# Designing a minibinder for a Dactylosporangium UPF0102 protein

The target is the UPF0102 protein GCM10007977_022110 from Dactylosporangium.

Target sequence: MAESRAMTHHNQIVAGYGERLAGRYLVSQGLVILDRNWLTPRGELDLIARDGPDVVFVEVKTRRSVRYGGPAEAVVPSKARRVRRLALQWLASNDASYRNVRFDVVSILLSRPIAVQHLRGAF

Starting binder sequence: NDDESDEEYSPEEKKKLKKAYKKIIKSNIKVVKEAAKAGDEEKIEQNFPQLVSFIPDLIELYLQ

Structure prediction before any mutation:
């Protein structure tokens, strides 16, 4: 409980920084940011961007350490389904036209230098 | 294990979501068919996983 609260505050600072880095990275690659941190009672979309004719929903993963266990870039199936549903809600709420939709992961490792990985169509 | 994560959609919200899923599934099928005709394996790989994911999502909405 106490550890969870402290982790939440720290994670918010780290996540916020990582999302700013991811946004700048995506713009440098020619994407146009359409929305950020789109919140609903059912969850949040991190970044939403246009890549030519496509709309891309980007999950940002920010880490301070490379260690360990599972694939750092993976989005677990339940999270992926929730993000896909939120994406469709965003599309229904907006007037953007698109040819197709893509779901990407941008992984930010806060190392020296900062490491950015962009996994197109990750989920 | 939350009862509310998938069950809180109103009938109107479900109707909009079903329409949105159908639209994106049709769009993905078109993209994959065009890519297959062109032999564009990279475009197939970029679009096929999403198609495989959206169909079960739509089915779950009908089952609720």
């Amino acid at each position: 409980m106490a550890e969870s609260r402290a982790m939440t505050h720290h994670n918010q600072i780290v996540a916020g920084y990582g999302e700013r880095l991811a946004g700048r990275y995506l713009v440098s690659q020619g994407l146009v940011i359409l929305d950020r941190n789109w919140l609903t009672p059912r969850g949040e979309l991190d970044l939403i961007a246009r890549d030519g004719p496509d709309v891309v929903f980007v999950e940002v993963k920010t880490r301070r350490s490379v260690r360990y266990g599972g694939p750092a870039e993976a989005v677990v199936p339940s999270k992926a389904r929730r993000v896909r549903r939120l994406a469709l809600q965003w599309l229904a709420s907006n007037d953007a036209s698109y040819r197709n939709v893509r779901f990407d992961v941008v992984s930010i490792l806060l190392s020296r230098p900062i490491a950015v990985q962009h996994l197109r169509g990750a989920f | 294990n939350d009862d509310e994560s998938d069950e809180e959609y109103s009938p109107e919200e479900k109707k909009k979501l079903k329409k949105a899923y159908k639209k994106i599934i049709k769009s993905n099928i078109k993209v994959v068919k065009e890519a297959a005709k062109a032999g564009d394996e990279e475009k197939i790989e970029q679009n096929f996983p999403q198609l495989v994911s959206f169909i079960p999502d739509l089915i779950e909405l009908y089952l609720q």

All structures and effects here come from comparing computer predictions, not from measurements.

## Tyrosine in place of Gln50, histidine in place of Phe54

In the binder's second helix, Gln50 hydrogen-bonds to the target's Val101 backbone and touches Phe103, while Phe54 rests against the target's Arg84, Leu88 and Phe103. Does mutating both improve on the baseline, meaning the best design so far?

No, predicted binding declines, and no reliable pose emerges. Histidine is less hydrophobic than phenylalanine and tyrosine bulkier than glutamine, so either could be responsible.

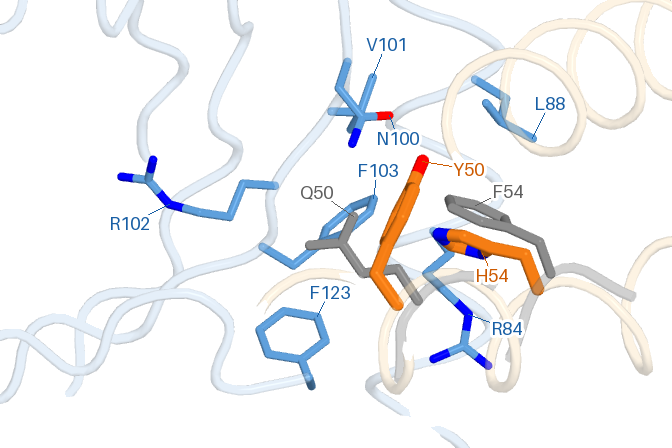
Tyr50 and His54, overlaid on the baseline pose near the target's Leu88, Val101 and Phe103, with old side chains gray, new ones orange and target residues blue. These views use one predicted model apiece and draw its polar contacts as dashes; the discussion ignores those that don't recur across predictions.

## Isoleucine in place of Leu17, arginine in place of Phe54

Leu17, in the binder's first helix, grazes the target's Arg85, Leu88 and Gln89, and Phe54 covers the Leu88–Phe103 patch. What does this pair do to affinity?

It lowers predicted affinity, leaving the pose uncertain. A positive charge beside the target's Arg84 may be unwelcome, though isoleucine could contribute too.

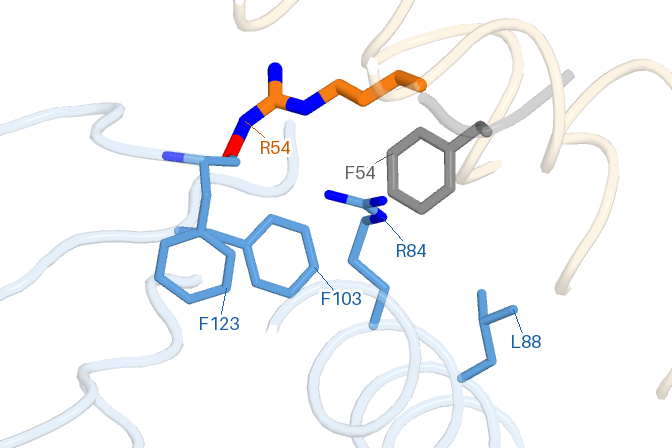
Arginine at position 54, with the target's Arg84, Leu88 and Phe103.

## Aspartate in place of Glu7

Glu7, in the binder's opening loop, has no lasting target contact. What is the effect of shortening it?

Neutral, by prediction. Asp7 forms salt bridges with the target's Arg81 and Arg85, but exposed charge pairs may add little. The baseline keeps glutamate.

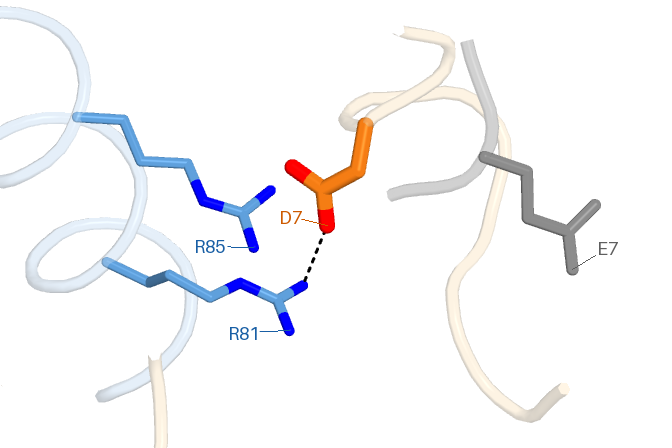
Aspartate at position 7 by the target's Arg81 and Arg85, with the old binder overlaid on the new pose.

## Leucine in place of Gln50, arginine in place of Asp57

Gln50 bonds to the target's Val101 backbone. Asp57, further along the second helix, touches the target's Arg81 and forms a salt bridge with Arg84. Do these mutations destabilize the association?

Yes, the modelled association is less stable, with no dependable pose. Leucine's side chain cannot hydrogen-bond and arginine brings like charges together, either of which could explain it.

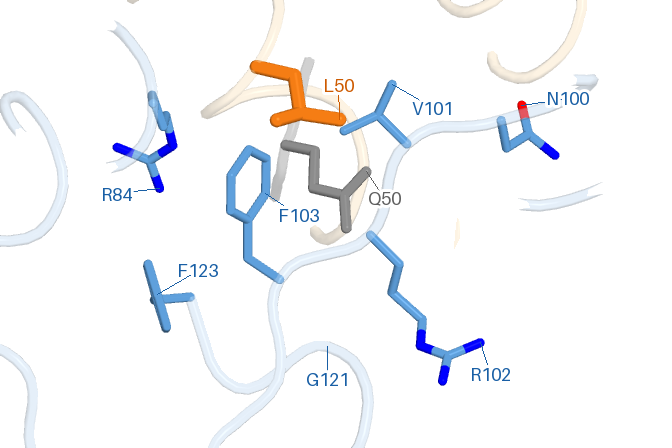
Leucine at position 50, with the target's Val101, Phe103 and Phe123.

## Alanine in place of Asn28

Asn28, in the first helix, only brushes the target's Asn100. Suppose it were alanine: would the binder be poorer?

Yes, it is predicted to be poorer, and its placement becomes uncertain. So faint a contact hardly explains this, though a polar group may matter here.

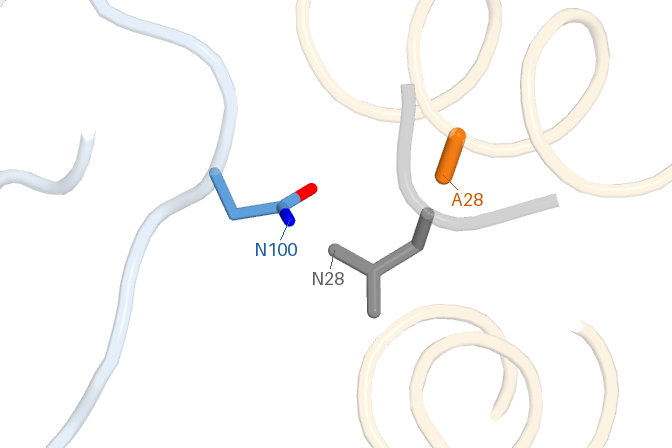
Alanine at position 28, with the target's Asn100.

## Isoleucine in place of Glu8, alanine in place of Ile24

The backbone of Glu8, in the loop, hydrogen-bonds to the target's Arg42. Ile24, in the first helix, lies against the target's Leu88, Tyr98 and Val101. Do these mutations weaken the binder?

No, it is predicted to be stronger, and both enter the baseline. Ile8 just grazes the target's Arg42, and Ala24 its Leu88 and Tyr98. The binder's Val31 gains contact with the target's Arg99, while Phe54 leaves Leu88. A smaller residue 24 may let the helix settle differently, but neither mutation is tested alone.

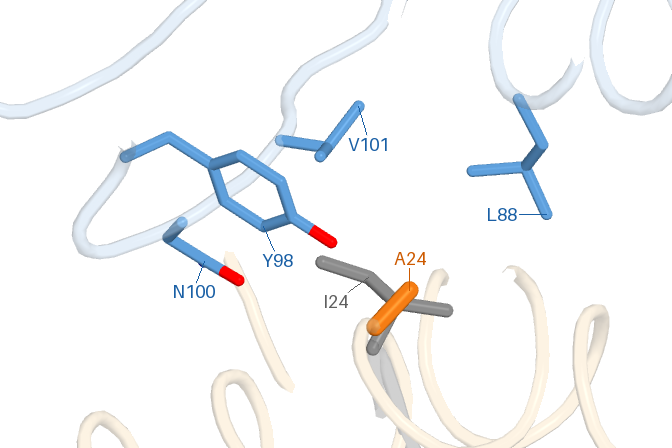
Alanine at position 24, with the target's Leu88, Tyr98 and Val101.

## Alanine in place of Glu7

In this baseline, Glu7 leans on the target's Arg42. Does alanine improve binding?

No, computed binding declines. Ala7 makes no lasting contact, and the binder's Val31 loses the target's Arg99. Since aspartate was tolerated earlier, an acid probably suits this arginine-rich area.

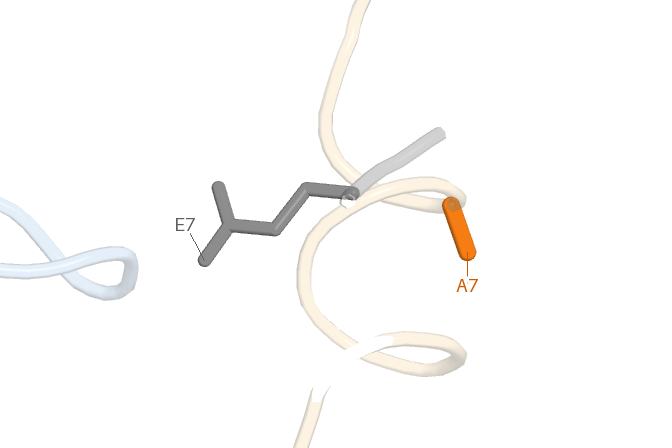
Alanine at position 7, with the old binder overlaid on the new pose and no target residue close enough to draw.

## Tryptophan in place of Asp57

Asp57 now forms salt bridges with the target's Arg81 and Arg84. What does tryptophan do to affinity?

It sharply lowers predicted affinity, and no convincing pose remains. The bulky, neutral ring probably fits poorly and cannot offset the arginines' charge.

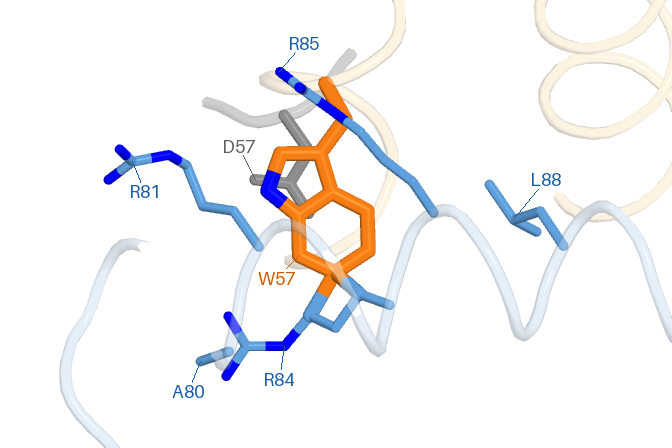
Tryptophan at position 57, with the target's Arg81, Arg84 and Arg85.

## Aspartate in place of Glu13

Glu13, in the first helix, has formed a salt bridge with the target's Arg42 in the starting binder and still does. What is the effect of a shorter acid?

Negative, in the prediction. Asp13 loses the bridge, probably for lack of reach, and the binder's Asp57 stops packing against the target's Arg81. New contacts from the binder's Lys23 and Ala24 to the target's Ala96 backbone and Leu88 do not compensate.

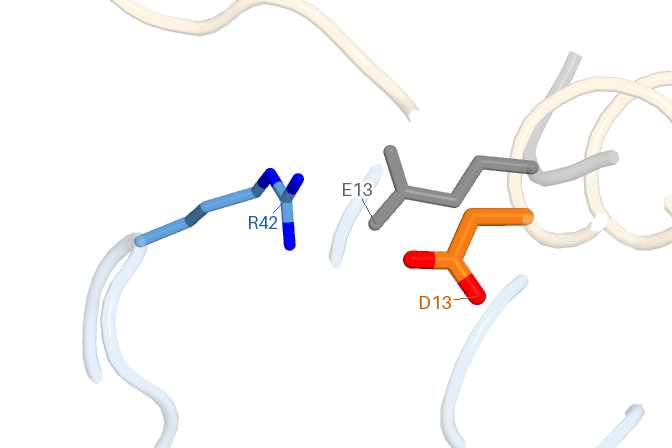
Aspartate at position 13, with the target's Arg42.

## Tryptophan in place of Tyr21

Tyr21, in the first helix, sits against the target's Arg85 and Leu88. Does tryptophan make the association less stable?

Yes, much less stable in the model, with no trustworthy pose. The site may lack room for the larger ring.

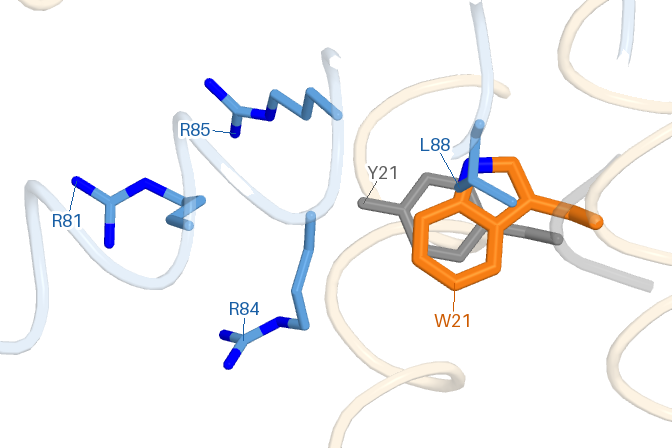
Tryptophan at position 21, with the target's Arg85 and Leu88.

## Asparagine in place of Asp6, arginine in place of Phe54

Asp6, in the loop, has no stable partner in this baseline, while Phe54 contacts the target's Arg84 and Phe103. With both mutated, would the binder be poorer?

Yes, far poorer by prediction, and without a settled pose. Arginine on a hydrophobic patch is the likelier cause, although it is again not isolated.

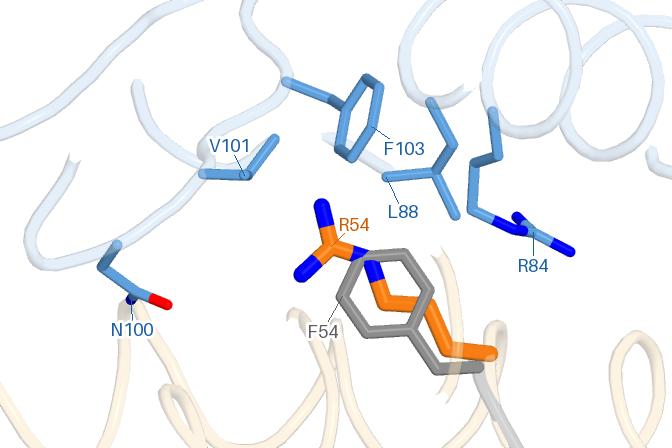
Arginine at position 54, overlaid on the baseline pose near the target's Arg84, Leu88 and Phe103.

## Glutamine in place of Phe54

Here only the ring lying against the target's Arg84 and Phe103 is replaced. Does neutral glutamine weaken the binder?

Yes, predicted binding is far weaker, and the pose is unresolved. No charge is added, which suggests that the hydrophobic ring itself matters, consistent with the histidine and arginine designs.

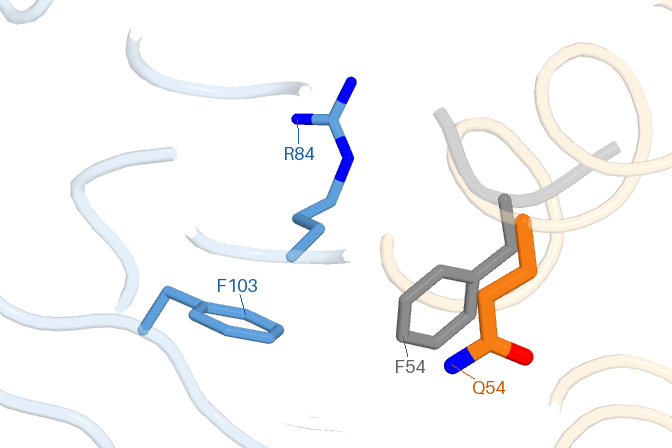
Glutamine at position 54, with the target's Arg84 and Phe103.

## Leucine in place of Asn1, glutamine in place of Leu17

Asn1, at the binder's tip, has no regular target contact, while Leu17 now presses against the target's Gln89. Does this pair improve on the baseline?

No, predicted binding falls steeply, with no reliable placement. Suspicion rests mainly on position 17, which lies at the interface, but the effects are not separated.

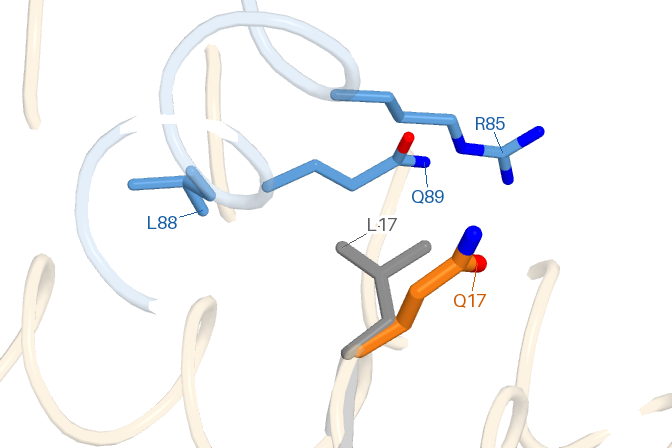
Glutamine at position 17, overlaid on the baseline pose near the target's Arg85, Leu88 and Gln89.

## Methionine in place of Leu17

This design changes only the leucine touching the target's Gln89. What does another hydrophobic side chain do to affinity?

It greatly lowers computed affinity and leaves the pose in doubt. Together with the isoleucine and glutamine designs, this suggests that leucine's particular shape matters, perhaps also to the binder's own fold.

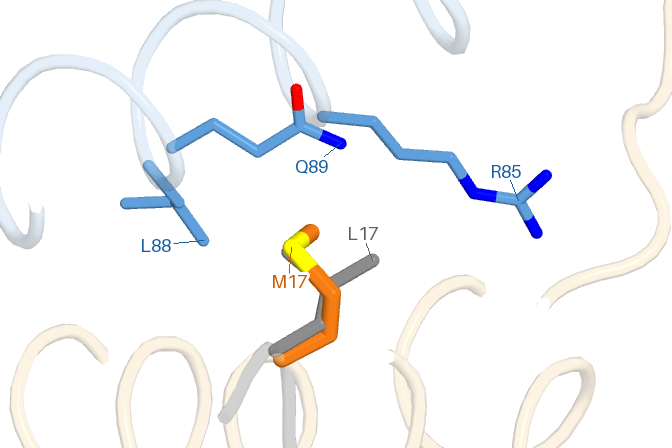
Methionine at position 17, with the target's Arg85, Leu88 and Gln89.

## Alanine in place of Asn1

Asn1 begins the loop and has no consistent partner on the target. What is alanine's effect?

The predicted effect is neutral, so the baseline stands. Ala1 also stays free, which probably explains the tolerance, though the binder's Glu7 stops packing against the target's Arg42.

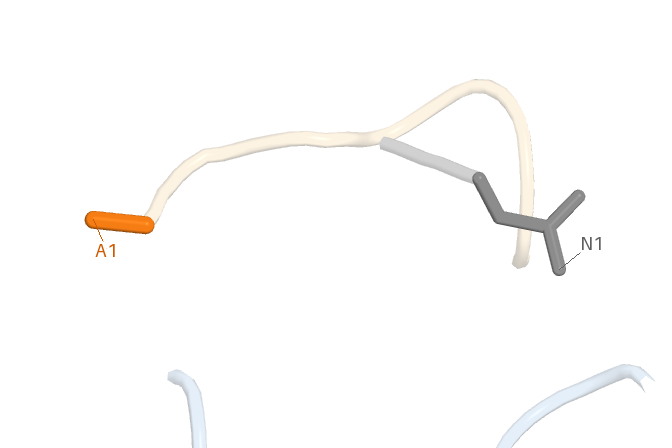
Alanine at position 1, with the old binder overlaid on the new pose and no target residue close enough to draw.

## Lysine in place of Asn28

Asn28 now touches and hydrogen-bonds to the target's Asn100. Does lysine destabilize the association?

No, the modelled association becomes more stable, and Lys28 joins the baseline. It keeps those contacts and adds a hydrogen bond to the target's Val101 backbone, probably through a polar reach that asparagine and alanine lack.

The binder's Lys23 also bonds to the target's Ala96 backbone, and Gln50 both packs against the target's Phe123 and bonds to its backbone. The binder's Val31 and Asp57 lose their packing with the target's Arg99 and Arg81.

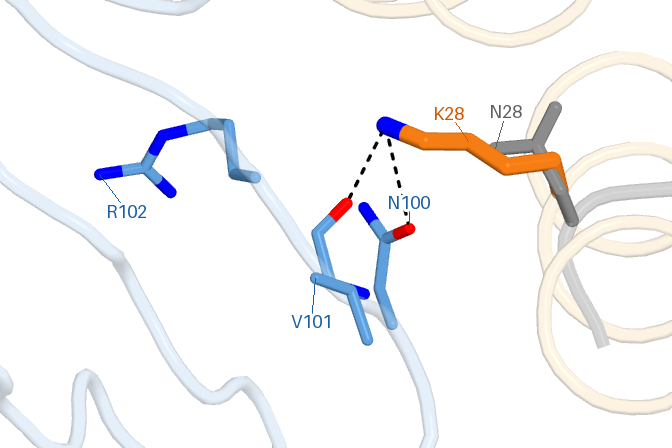
Lysine at position 28, with the target's Asn100 and Val101.

## Glycine in place of Ala20, alanine in place of Gln46

Ala20, in the first helix, touches the target's Leu88, and Gln46, in the second, meets its Arg120. Suppose both were trimmed: would the binder be poorer?

No, it is predicted to be about as good, and the baseline is retained. Gly20 skims the target's Leu88 and Tyr98, and Ala46 loses contact. Other gains and losses may cancel: the binder's Leu17 shifts from the target's Gln89 to Arg85, for example, and Leu61 reaches Arg85 while Ser53 leaves Arg84.

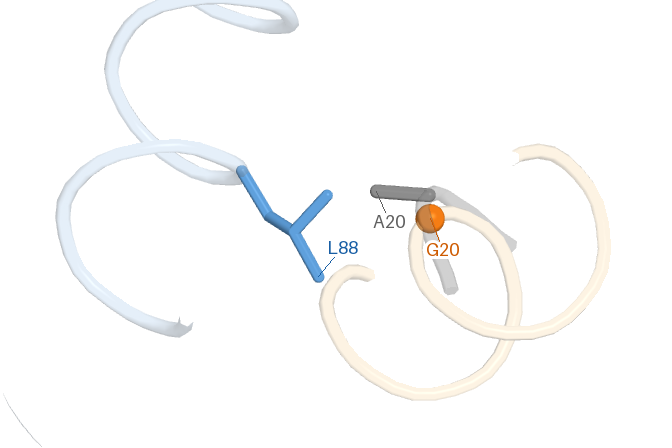
Glycine at position 20, with the target's Leu88.

## Aspartate in place of Ala24, arginine in place of Gln46

Ala24 lightly touches the target's Leu88 and Tyr98, while Gln46 rests against its Arg120. Do charges at these positions weaken the binder?

Yes, predicted binding is far weaker, with no credible pose. An acid in hydrophobic surroundings, or arginine facing arginine, could be responsible.

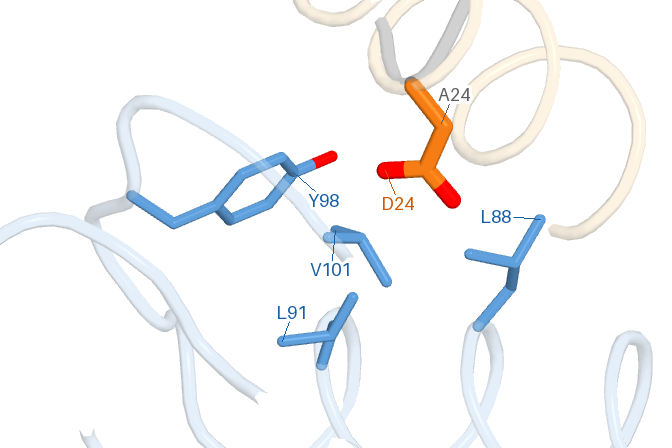
Aspartate at position 24, overlaid on the baseline pose near the target's Leu88, Tyr98 and Val101.

## Leucine in place of Asp6

Asp6 formed salt bridges with the target's Arg81 and Arg85 in the starting binder, but has no steady partner in the baseline. Does leucine improve binding?

Yes, predicted binding improves, and Leu6 is kept. It packs against the target's Arg85, probably helping to seat the loop, as the binder's Glu4 backbone now bonds to that same arginine.

The binder's Phe54 regains the target's Leu88, and Ala20 moves from Leu88 to Ala92. The binder's Ile8 loses a backbone bond to the target's Arg42, and Gln50 its packing with Phe123.

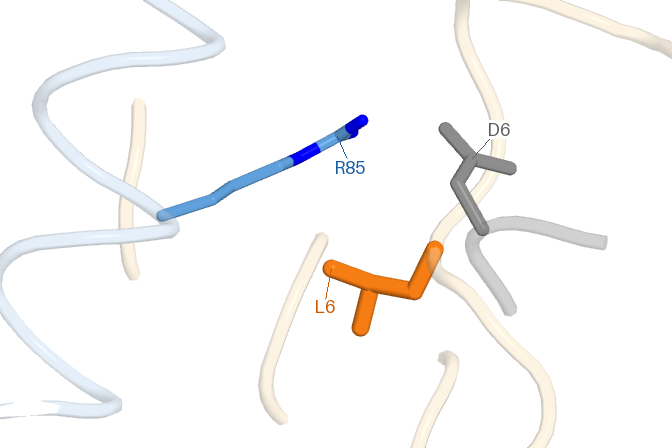
Leucine at position 6 by the target's Arg85, with the old binder overlaid on the new pose.

## The final design and what this target wants

The best design carries Leu6, Ile8, Ala24 and Lys28. It is predicted to bind far better than the starting binder, with a confidently modelled interface.

Final binder sequence: NDDESLEIYSPEEKKKLKKAYKKAIKSKIKVVKEAAKAGDEEKIEQNFPQLVSFIPDLIELYLQ

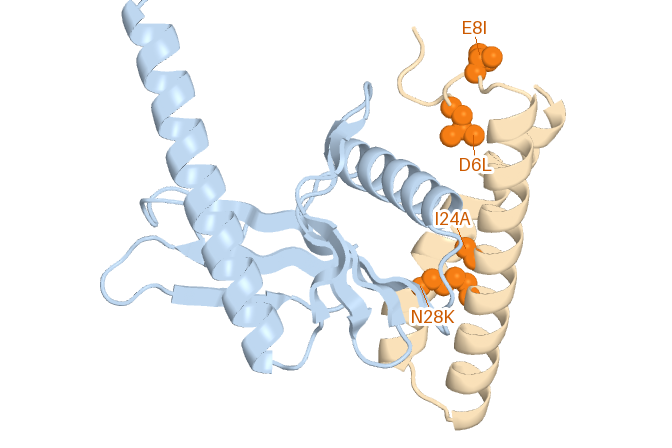
The final complex, with the target pale blue, the binder pale orange and mutated side chains as orange spheres.

The predictions favor a closely fitted hydrophobic center: the binder's Phe54 against the target's Arg84, Leu88, Val101 and Phe103, Tyr21 against Leu88, and Leu17 against Gln89. Small Ala24 suits the space by the target's Tyr98, though its benefit is not separated from that of Ile8.

Around the target's Arg42, Arg81, Arg84 and Arg85, they favor acids at binder positions 7 and 57 and the longer glutamate at 13, while position 6 does better with leucine. Along the target's Asn100–Phe103 strand, they favor long polar side chains: Lys28 and, less certainly, Gln50.

They disfavor polar replacements for the binder's Phe54, tryptophan at 21 or 57, methionine at 17 and alanine at 7 or 28. On the evidence of paired mutations only, it also seems best to avoid an acid at 24 and arginines facing the target's own.